Interviewer: The target is a DUF2345 domain-containing protein from Pseudomonas, possibly just one domain of it: MGLAIKHQHDLVAILAAGASLELSAKAKHQHDLVALATAAKTGGSHLTLSDISIKPQHDLIAIATAGKGHVTLRD

The starting binder is an antibody Fv: VH: EVQLVQSGAEVKKPGASVKVSCKASGYDFTDYNIHWVRQAPGQGLEWIGGINIDLGLSIYRRKFQGRVTMTADTSTSTVYMELSSLRSEDTAVYYCARGYRAAFDYWGQGTLVTVSS VL: DVQVTQSPSSLSASVGDRVTITCRSSQSISESFRRHGLSWYLHKPGKAPQLLIYEASKRASGVPDRFSGSGSGTDFTLTISSLQPEDFATYYCMQNAIGSLTFGQGTKVEIK

This is the structural model for those sequences.
């Protein structure tokens, strides 16, 4: 999908405006992943993140907590 | 009770613009996104775009990019959708709808926009 | 954009019948992530659409339990277990995913 090359602020805007995304967590900083999760909650949309198997549990918990039920994590 | 009340029917000529309003009541206006969906005669539902009212951020379906603008007025709890360069294919009933969990839980009554020469 | 196809396009049924409508997406990556953006609506002429099911399987407030949603991956199903007179309408699925929101073409449920 062409969404993998978009800048962070564009992805945040899409989620916050109410459109859902599926993205790879690969090559994204933890703070960016948390911001995307927050944007999904804010927009009433949904974020699905893949490639999360290398992340430590506390990082995954932080993302899920920010998303408040608006994030799906998968390997 | 959540209500979305839309402005009345419009008749326009090709090339003109139309601005449809959607007044929200019964909930905290800035807590939910508003989306616009239309249905042309004999056709299904088509999503146009959505707006985050608190942040002022909008997303539009690609075919409408450049012709549609969505704005909100928090003082009147009203969202507007303006569609420009109207064509006969834009004849439709236009609905506003409240976003909830990636779906639309409450809908306005619809506004018929007719584009004819 | 993702194409979303419903089947059937129309059907005739009697009160009390079990009705099943299928929504299929043209793109699939994983069955688990699509269900959170999948919703079903009932639409009658001259009225606003009504949300029936969100997140593939959750009934919206006030929706009778004869309506249920299920499915995974690219295939999702709305089931009406015992059709009632007020259920004769056109039904739409909607996929909110991949930065775009797309409705199926609709399924008209008519009285036999």
């Amino acid at each position: 999908m062409g969404l993998a090359i978009k800048h962070q602020h564009d992805l945040v805007a899409i989620l916050a405006a109410g459109a859902s995304l599926e993205l790879s967590a690969k090559a994204k900083h933890q703070h960016d992943l948390v911001a995307l999760a927050t944007a999904a909650k804010t927009g009433g949309s949904h974020l699905t993140l893949s490639d999360i198997s290398i992340k430590p549990q506390h990082d995954l918990i932080a993302i899920a907590t920010a998303g408040k039920g608006h994030v799906t994590l998968r390997d | 009770e959540v209500q979305l009340v839309q402005s009345g029917a419009e008749v326009k000529k090709p090339g003109a613009s139309v601005k449809v309003s959607c007044k929200a009541s019964g909930y905290d206006f800035t807590d939910y996104n508003i989306h616009w969906v239309r249905q042309a005669p004999g056709q299904g539902l088509e999503w146009i775009g959505g707006i985050n009212i608190d942040l002022g951020l909008s997303i539009y379906r690609r075919k409408f990019q450049g012709r549609v603008t969505m704005t909100a007025d928090t003082s009147t709890s009203t969202v507007y959708m303006e569609l420009s360069s109207l064509r006969s294919e834009d004849t439709a009933v236009y609905y506003c709808a409240r976003g909830y969990r990636a779906a639309f839980d409450y809908w306005g009554q619809g506004t018929l926009v007719t584009v004819s020469s | 954009d993702v194409q979303v196809t419903q089947s059937p396009s129309s059907l005739s049924a009697s009160v009390g019948d079990r009705v099943t409508i299928t929504c299929r997406s043209s793109q699939s990556i994983s069955e688990s992530f699509r269900r959170h953006g999948l919703s079903w609506y009932l639409h009658k002429p001259g009225k606003a659409p009504q949300l029936l099911i969100y997140e593939a399987s959750k009934r919206a407030s006030g929706v009778p339990d004869r309506f249920s949603g299920s499915g995974s991956g690219t295939d999702f199903t709305l089931t009406i277990s015992s059709l009632q007179p007020e259920d004769f309408a056109t039904y739409y699925c909607m996929q909110n995913a991949i930065g775009s929101l797309t409705f199926g073409q609709g399924t008209k449920v008519e009285i036999k």

Where do they meet?

Designer: Mainly at target Ala13 to Glu22, which runs from a helix through a short loop into a strand, and around target Gly43 to Thr48 and Gly69 to Arg74. Much of this surface is alanine, glycine and accessible backbone. Binder residues carry H: for the heavy chain or L: for the light, numbered sequentially along each; unprefixed residues are the target's. All structures and outcomes here are predictions, and experiments might show something different.

Interviewer: With the starting design as the current lead, what does the mutation H:N33H do?

Designer: H:Asn33, in CDR-H1, hydrogen-bonds to the backbone of target Ala16, Ala17 and Gly43, and rests against Gly43. With histidine, predicted binding is far weaker. No reliable pose emerges, so the new contacts are unknown, but the ring may be too large for a spot where two stretches of target backbone come together.

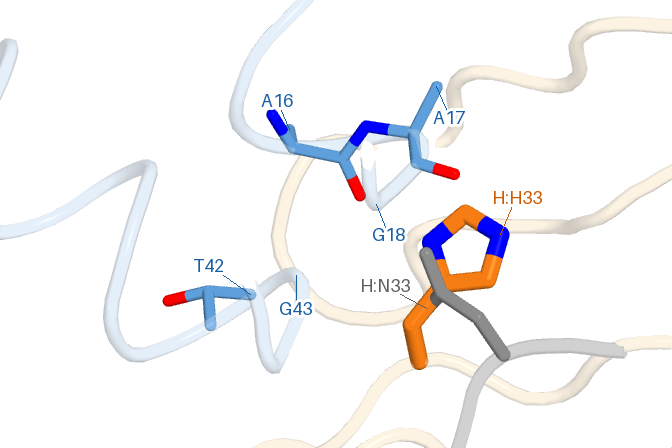
H:N33H is shown with the old side chain in gray, the new one in orange, and target Ala16, Ala17, Gly18, Thr42 and Gly43 in blue. In every panel, a dashed line is a polar contact in that particular model; the description keeps to bonds found in a majority of the models.

Interviewer: What about H:A102G, in CDR-H3?

Designer: H:Ala102 shares a backbone-to-backbone hydrogen bond with target Gly44. The glycine design is a much poorer predicted binder, and its placement is uncertain. Glycine could in principle make the same bond, so a plausible cause is that losing the methyl group leaves the loop too flexible to hold that bond in position.

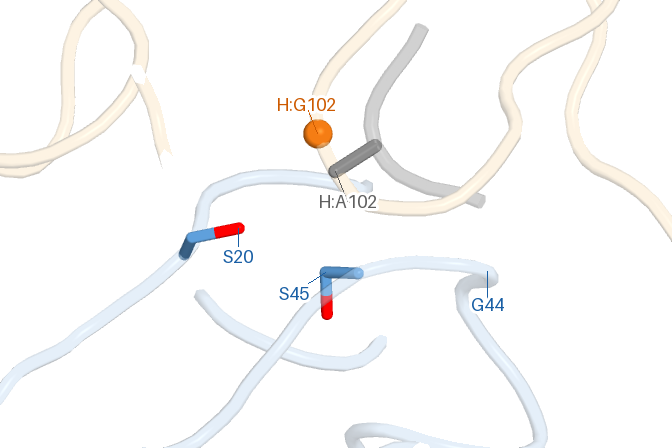
H:A102G appears beside target Ser20, Gly44 and Ser45.

Interviewer: And L:S32I, in CDR-L1?

Designer: L:Ser32 has no consistent contact with the target. Predicted binding is essentially unchanged, so serine stays. Isoleucine does reach target Thr72, but that contact seems to add little, perhaps because it is too exposed to bury much of the hydrophobic side chain.

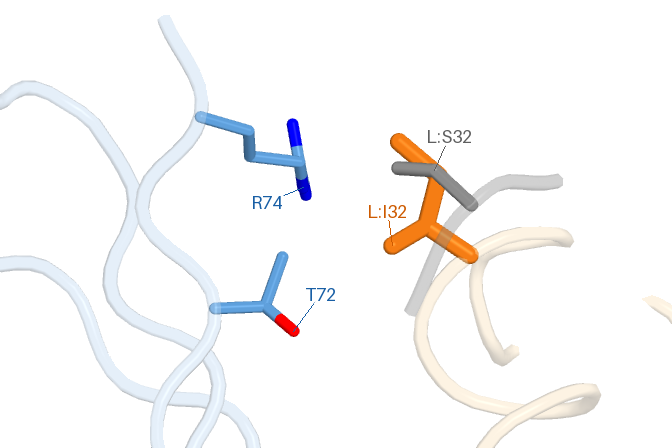
L:S32I is drawn with target Thr72 and Arg74.

Interviewer: How does H:N33L fare?

Designer: It replaces the asparagine bonded to target Ala16, Ala17 and Gly43, and the design is far inferior by the score. The complex cannot be modelled with confidence. Like histidine, leucine may bring too much bulk close to the target backbone, and it offers no hydrogen bonds to the polar groups it would cover.

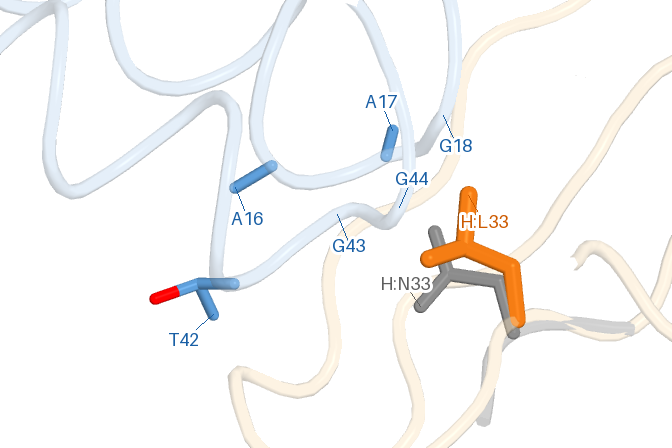
H:N33L is laid onto the current lead's pose, near target Ala16 to Gly18 and Thr42 to Gly44.

Interviewer: What comes of H:N52E, in CDR-H2?

Designer: H:Asn52 sits against target Ala16 and hydrogen-bonds to its backbone. Predicted binding is sharply reduced, and there is no trustworthy pose to inspect. Asparagine's amide can donate a hydrogen bond to a backbone carbonyl, whereas glutamate is longer, negatively charged and unable to donate. Any of those differences could matter here.

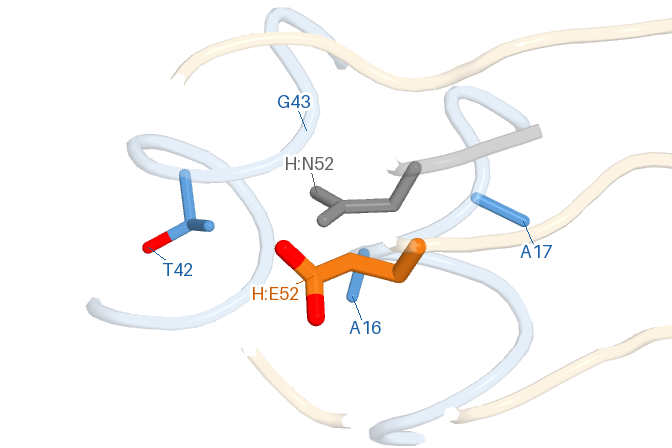
H:N52E is pictured with target Ala16, Ala17, Thr42 and Gly43.

Interviewer: What happens with L:H36K?

Designer: L:His36, in CDR-L1, lies against target His46 and hydrogen-bonds to Thr72. Predicted binding is improved, and this design becomes the current lead. Lysine keeps the His46 contact without the Thr72 bond. Its flexible chain may fit more easily than a rigid ring, though the contacts alone don't explain the gain.

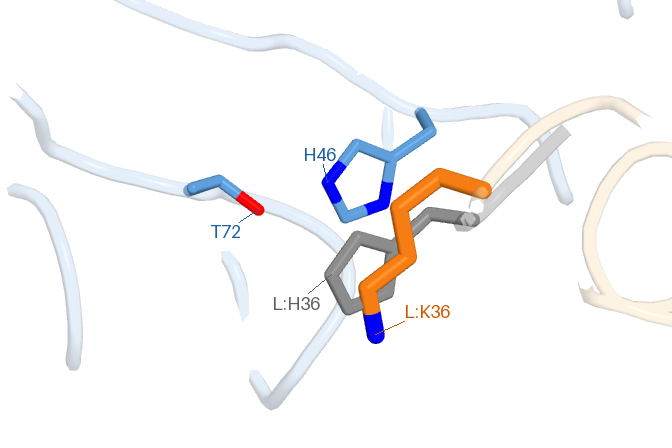
Target His46 and Thr72 are shown around L:H36K.

Interviewer: How about H:N33A?

Designer: Alanine removes the amide that bonds to the backbone of target Ala16, Ala17 and Gly43. The design is a better predicted binder and takes over as the current lead, keeping L:H36K. H:Ala33 only grazes those three residues, so the hydrogen bonds are dispensable in the model. Set beside histidine and leucine, this suggests that space is what matters, with a small side chain letting the target settle against the binder.

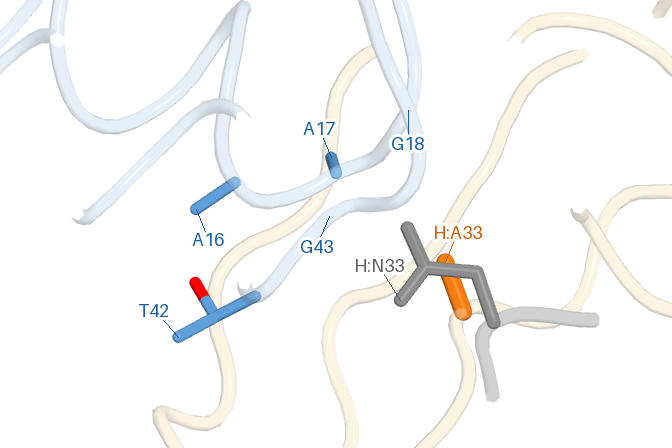
H:N33A is seen with target Ala16, Ala17, Gly18, Thr42 and Gly43.

Interviewer: What is the effect of H:G50V?

Designer: H:Gly50, in CDR-H2, makes only a glancing contact with target Ala17. With valine, predicted binding is much weaker. The new side chain presses on Ala17, while H:Ile59 loses the contact it has with target Ala19 in the current lead. Valine probably acts as a wedge, taking up room that the target needs.

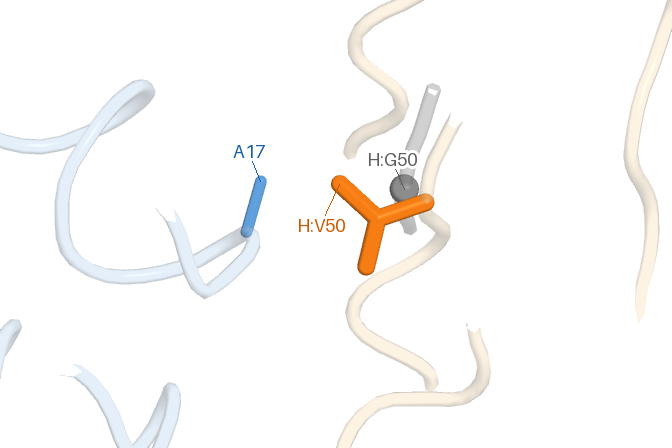
H:G50V is drawn next to target Ala17.

Interviewer: And H:G50L, at the same position?

Designer: Leucine replaces the glycine that just brushes target Ala17. By the score, this design is far inferior to the current lead, so glycine stays. Its pose is unreliable, but the result agrees with valine in suggesting that there is no room for a branched side chain by the end of the target helix.

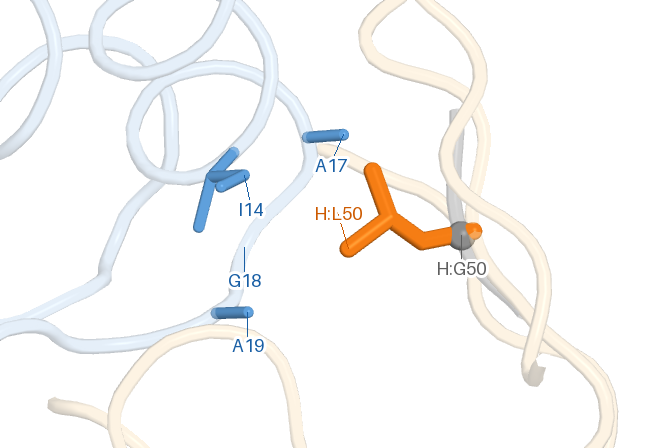
H:G50L is superimposed on the current lead's pose, with target Ile14, Ala17, Gly18 and Ala19.

Interviewer: What does H:R101S do in CDR-H3?

Designer: In the current lead, H:Arg101 pairs its backbone with that of target Gly44, while its side chain hydrogen-bonds to the Gly69 backbone and lies along His70. The serine design is a poorer predicted binder. Only the Gly44 bond survives. Serine appears too short to reach the loop carrying Gly69 and His70, which would account for the loss.

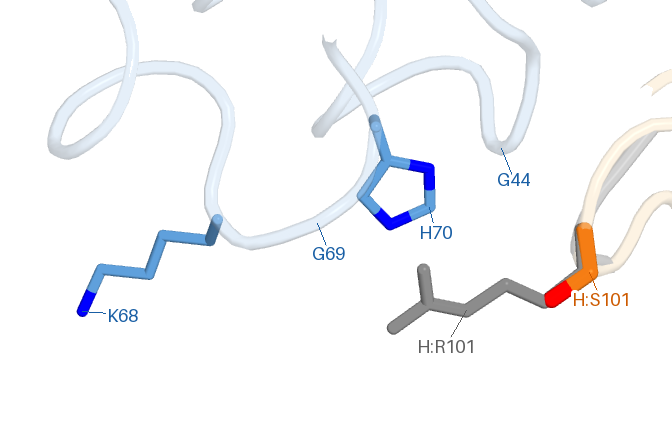
H:R101S appears with target Gly44, Lys68, Gly69 and His70.

Interviewer: Turning to CDR-L3, how does L:N96D compare?

Designer: L:Asn96 hydrogen-bonds to the backbone of target Gly18 and Ser20 and to the Ser20 side chain, and it touches Ala19. Aspartate leaves predicted binding greatly reduced. It contacts Ala19 and Ser20 and keeps the Ser20 bonds, but the Gly18 bond is gone. The two side chains have nearly the same shape, so the likely cost is trading a hydrogen-bond donor for a negative charge enclosed against the target loop.

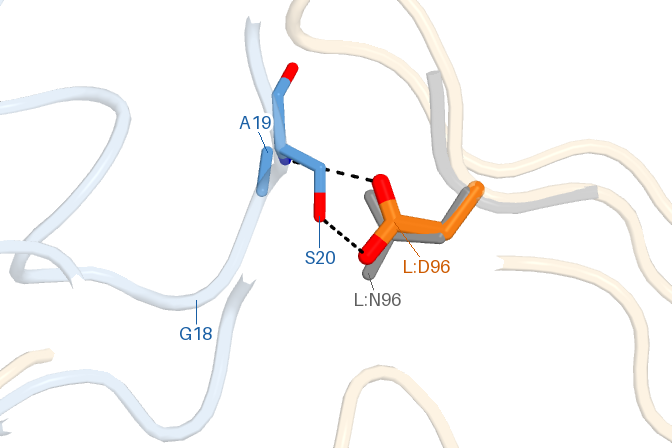
L:N96D is shown against target Gly18, Ala19 and Ser20.

Interviewer: What about L:I29W?

Designer: L:Ile29, in CDR-L1, has only marginal contact with target Glu22. The two designs are about level by the score, and isoleucine is retained. Tryptophan is likewise hardly in touch with Glu22, although neighbouring L:Ser30 gains a contact with target Arg74. The extra bulk presumably lies mostly outside the interface.

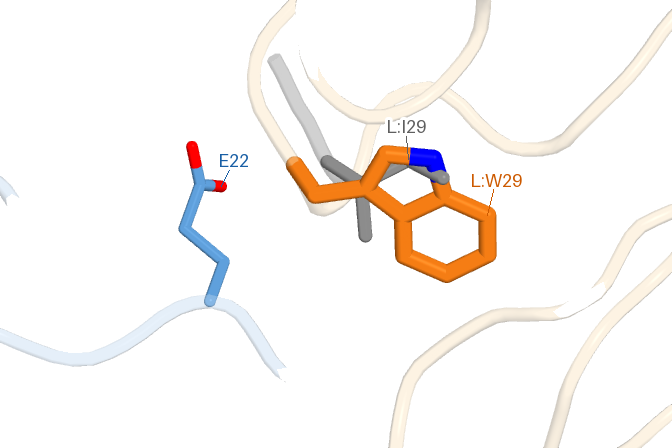
L:I29W is pictured near target Glu22.

Interviewer: Where does H:Y100L stand?

Designer: H:Tyr100, in CDR-H3, merely skims target Gly44. Predicted binding stays much the same, and the mutation is not carried forward. Leucine is similarly peripheral to Gly44, and over on the light chain L:Ser30 picks up a hydrogen bond to target Arg74. The aromatic ring seems to contribute little, even though the next two residues both engage the target.

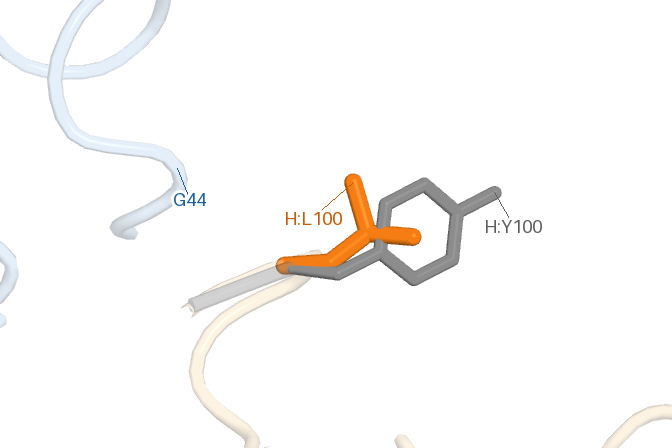
H:Y100L is displayed with target Gly44.

Interviewer: And L:F33Y, which adds a hydroxyl?

Designer: L:Phe33, in CDR-L1, lies across target Ser20, Leu21, Glu22 and Thr48 in the current lead. Predicted binding is about unchanged, so phenylalanine remains. Tyrosine covers the same residues and adds hydrogen bonds to the backbone from Ser20 to Glu22. Those bonds may only repay the cost of taking the polar groups out of water.

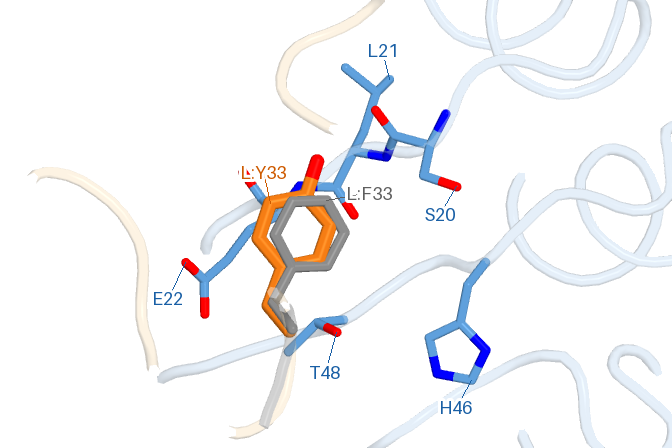
L:F33Y is drawn among target Ser20, Leu21, Glu22, His46 and Thr48.

Interviewer: What follows from L:I98N?

Designer: L:Ile98, in CDR-L3, touches target Met1 and makes a backbone-to-backbone hydrogen bond with Ser20. With asparagine, predicted binding is stronger, making this the current lead. The Ser20 bond persists, and the side chain now meets target Leu3 in place of Met1. A polar residue may be more comfortable in a partly exposed spot, but the contacts don't establish why it helps.

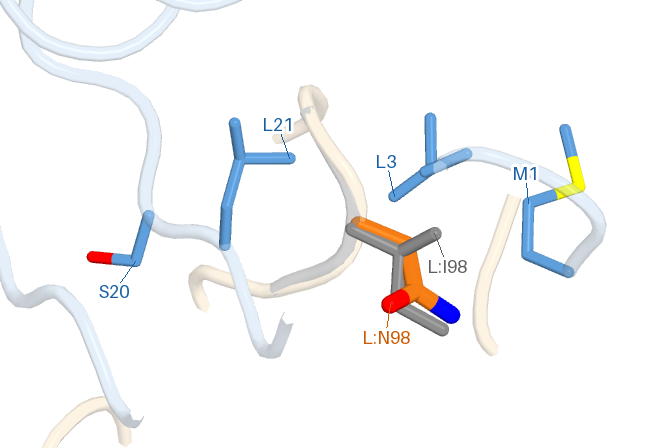
L:I98N is seen beside target Met1, Leu3, Ser20 and Leu21.

Interviewer: How does H:H35F turn out?

Designer: H:His35, in CDR-H1, rests on target Gly18. The phenylalanine design is inferior by the score, so histidine stays. The new ring still meets Gly18, but H:Ile59 loses its contact with target Ala19, as it does with H:G50V. A somewhat larger, nonpolar ring may nudge this target loop out of place.

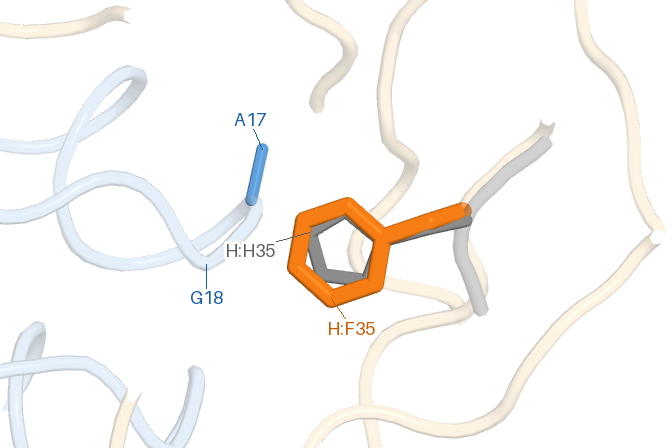
H:H35F is shown with target Ala17 and Gly18.

Interviewer: Which design is the best overall?

Designer: The one combining H:N33A, L:H36K and L:I98N. It is a far better predicted binder than the starting design, and its interface is modelled with confidence. Its sequence is: VH: EVQLVQSGAEVKKPGASVKVSCKASGYDFTDYAIHWVRQAPGQGLEWIGGINIDLGLSIYRRKFQGRVTMTADTSTSTVYMELSSLRSEDTAVYYCARGYRAAFDYWGQGTLVTVSS VL: DVQVTQSPSSLSASVGDRVTITCRSSQSISESFRRKGLSWYLHKPGKAPQLLIYEASKRASGVPDRFSGSGSGTDFTLTISSLQPEDFATYYCMQNANGSLTFGQGTKVEIK

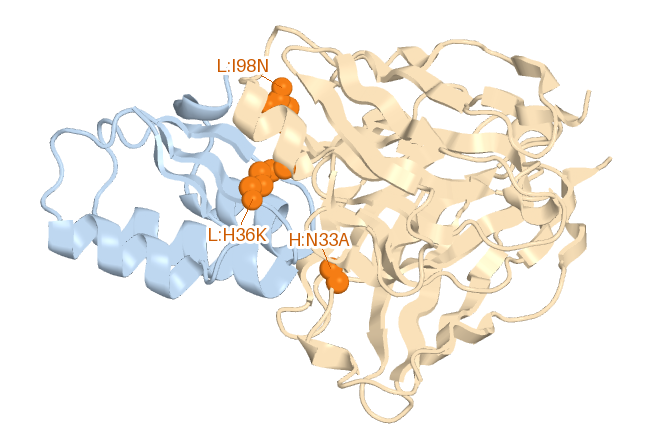
The whole final complex is shown with the target in pale blue, the binder in pale orange, and the side chains from H:N33A, L:H36K and L:I98N as orange spheres.

Interviewer: So what does this target want from a binder?

Designer: The predictions favor a close fit to its backbone, especially from Ala16 to Ser20. That means leaving room with H:Ala33 and H:Gly50, keeping H:His35 against Gly18, and supplying neutral amides at H:Asn52 and L:Asn96 for hydrogen bonds. The aliphatic side chains of H:Leu57, H:Ile59 and L:Leu101 cover target Ala13, Ile14, Ala17 and Ala19. L:Asn98, favored over isoleucine, joins L:Gly99 in pairing with the Ser20 backbone.

Around that core, the predictions favor the long reach of H:Arg101 toward Gly69 and His70, H:Ala102 beside Gly44, and L:Lys36 against His46. The ring of L:Phe33 covers the target strands, and tyrosine serves about equally.

They argue against bulk in place of H:Ala33 or H:Gly50, phenylalanine for H:His35, acidic replacements for H:Asn52 or L:Asn96, and trimming H:Arg101 or H:Ala102. Extra contacts or hydrogen bonds do not by themselves strengthen predicted binding; making room for the target's backbone appears to count for more.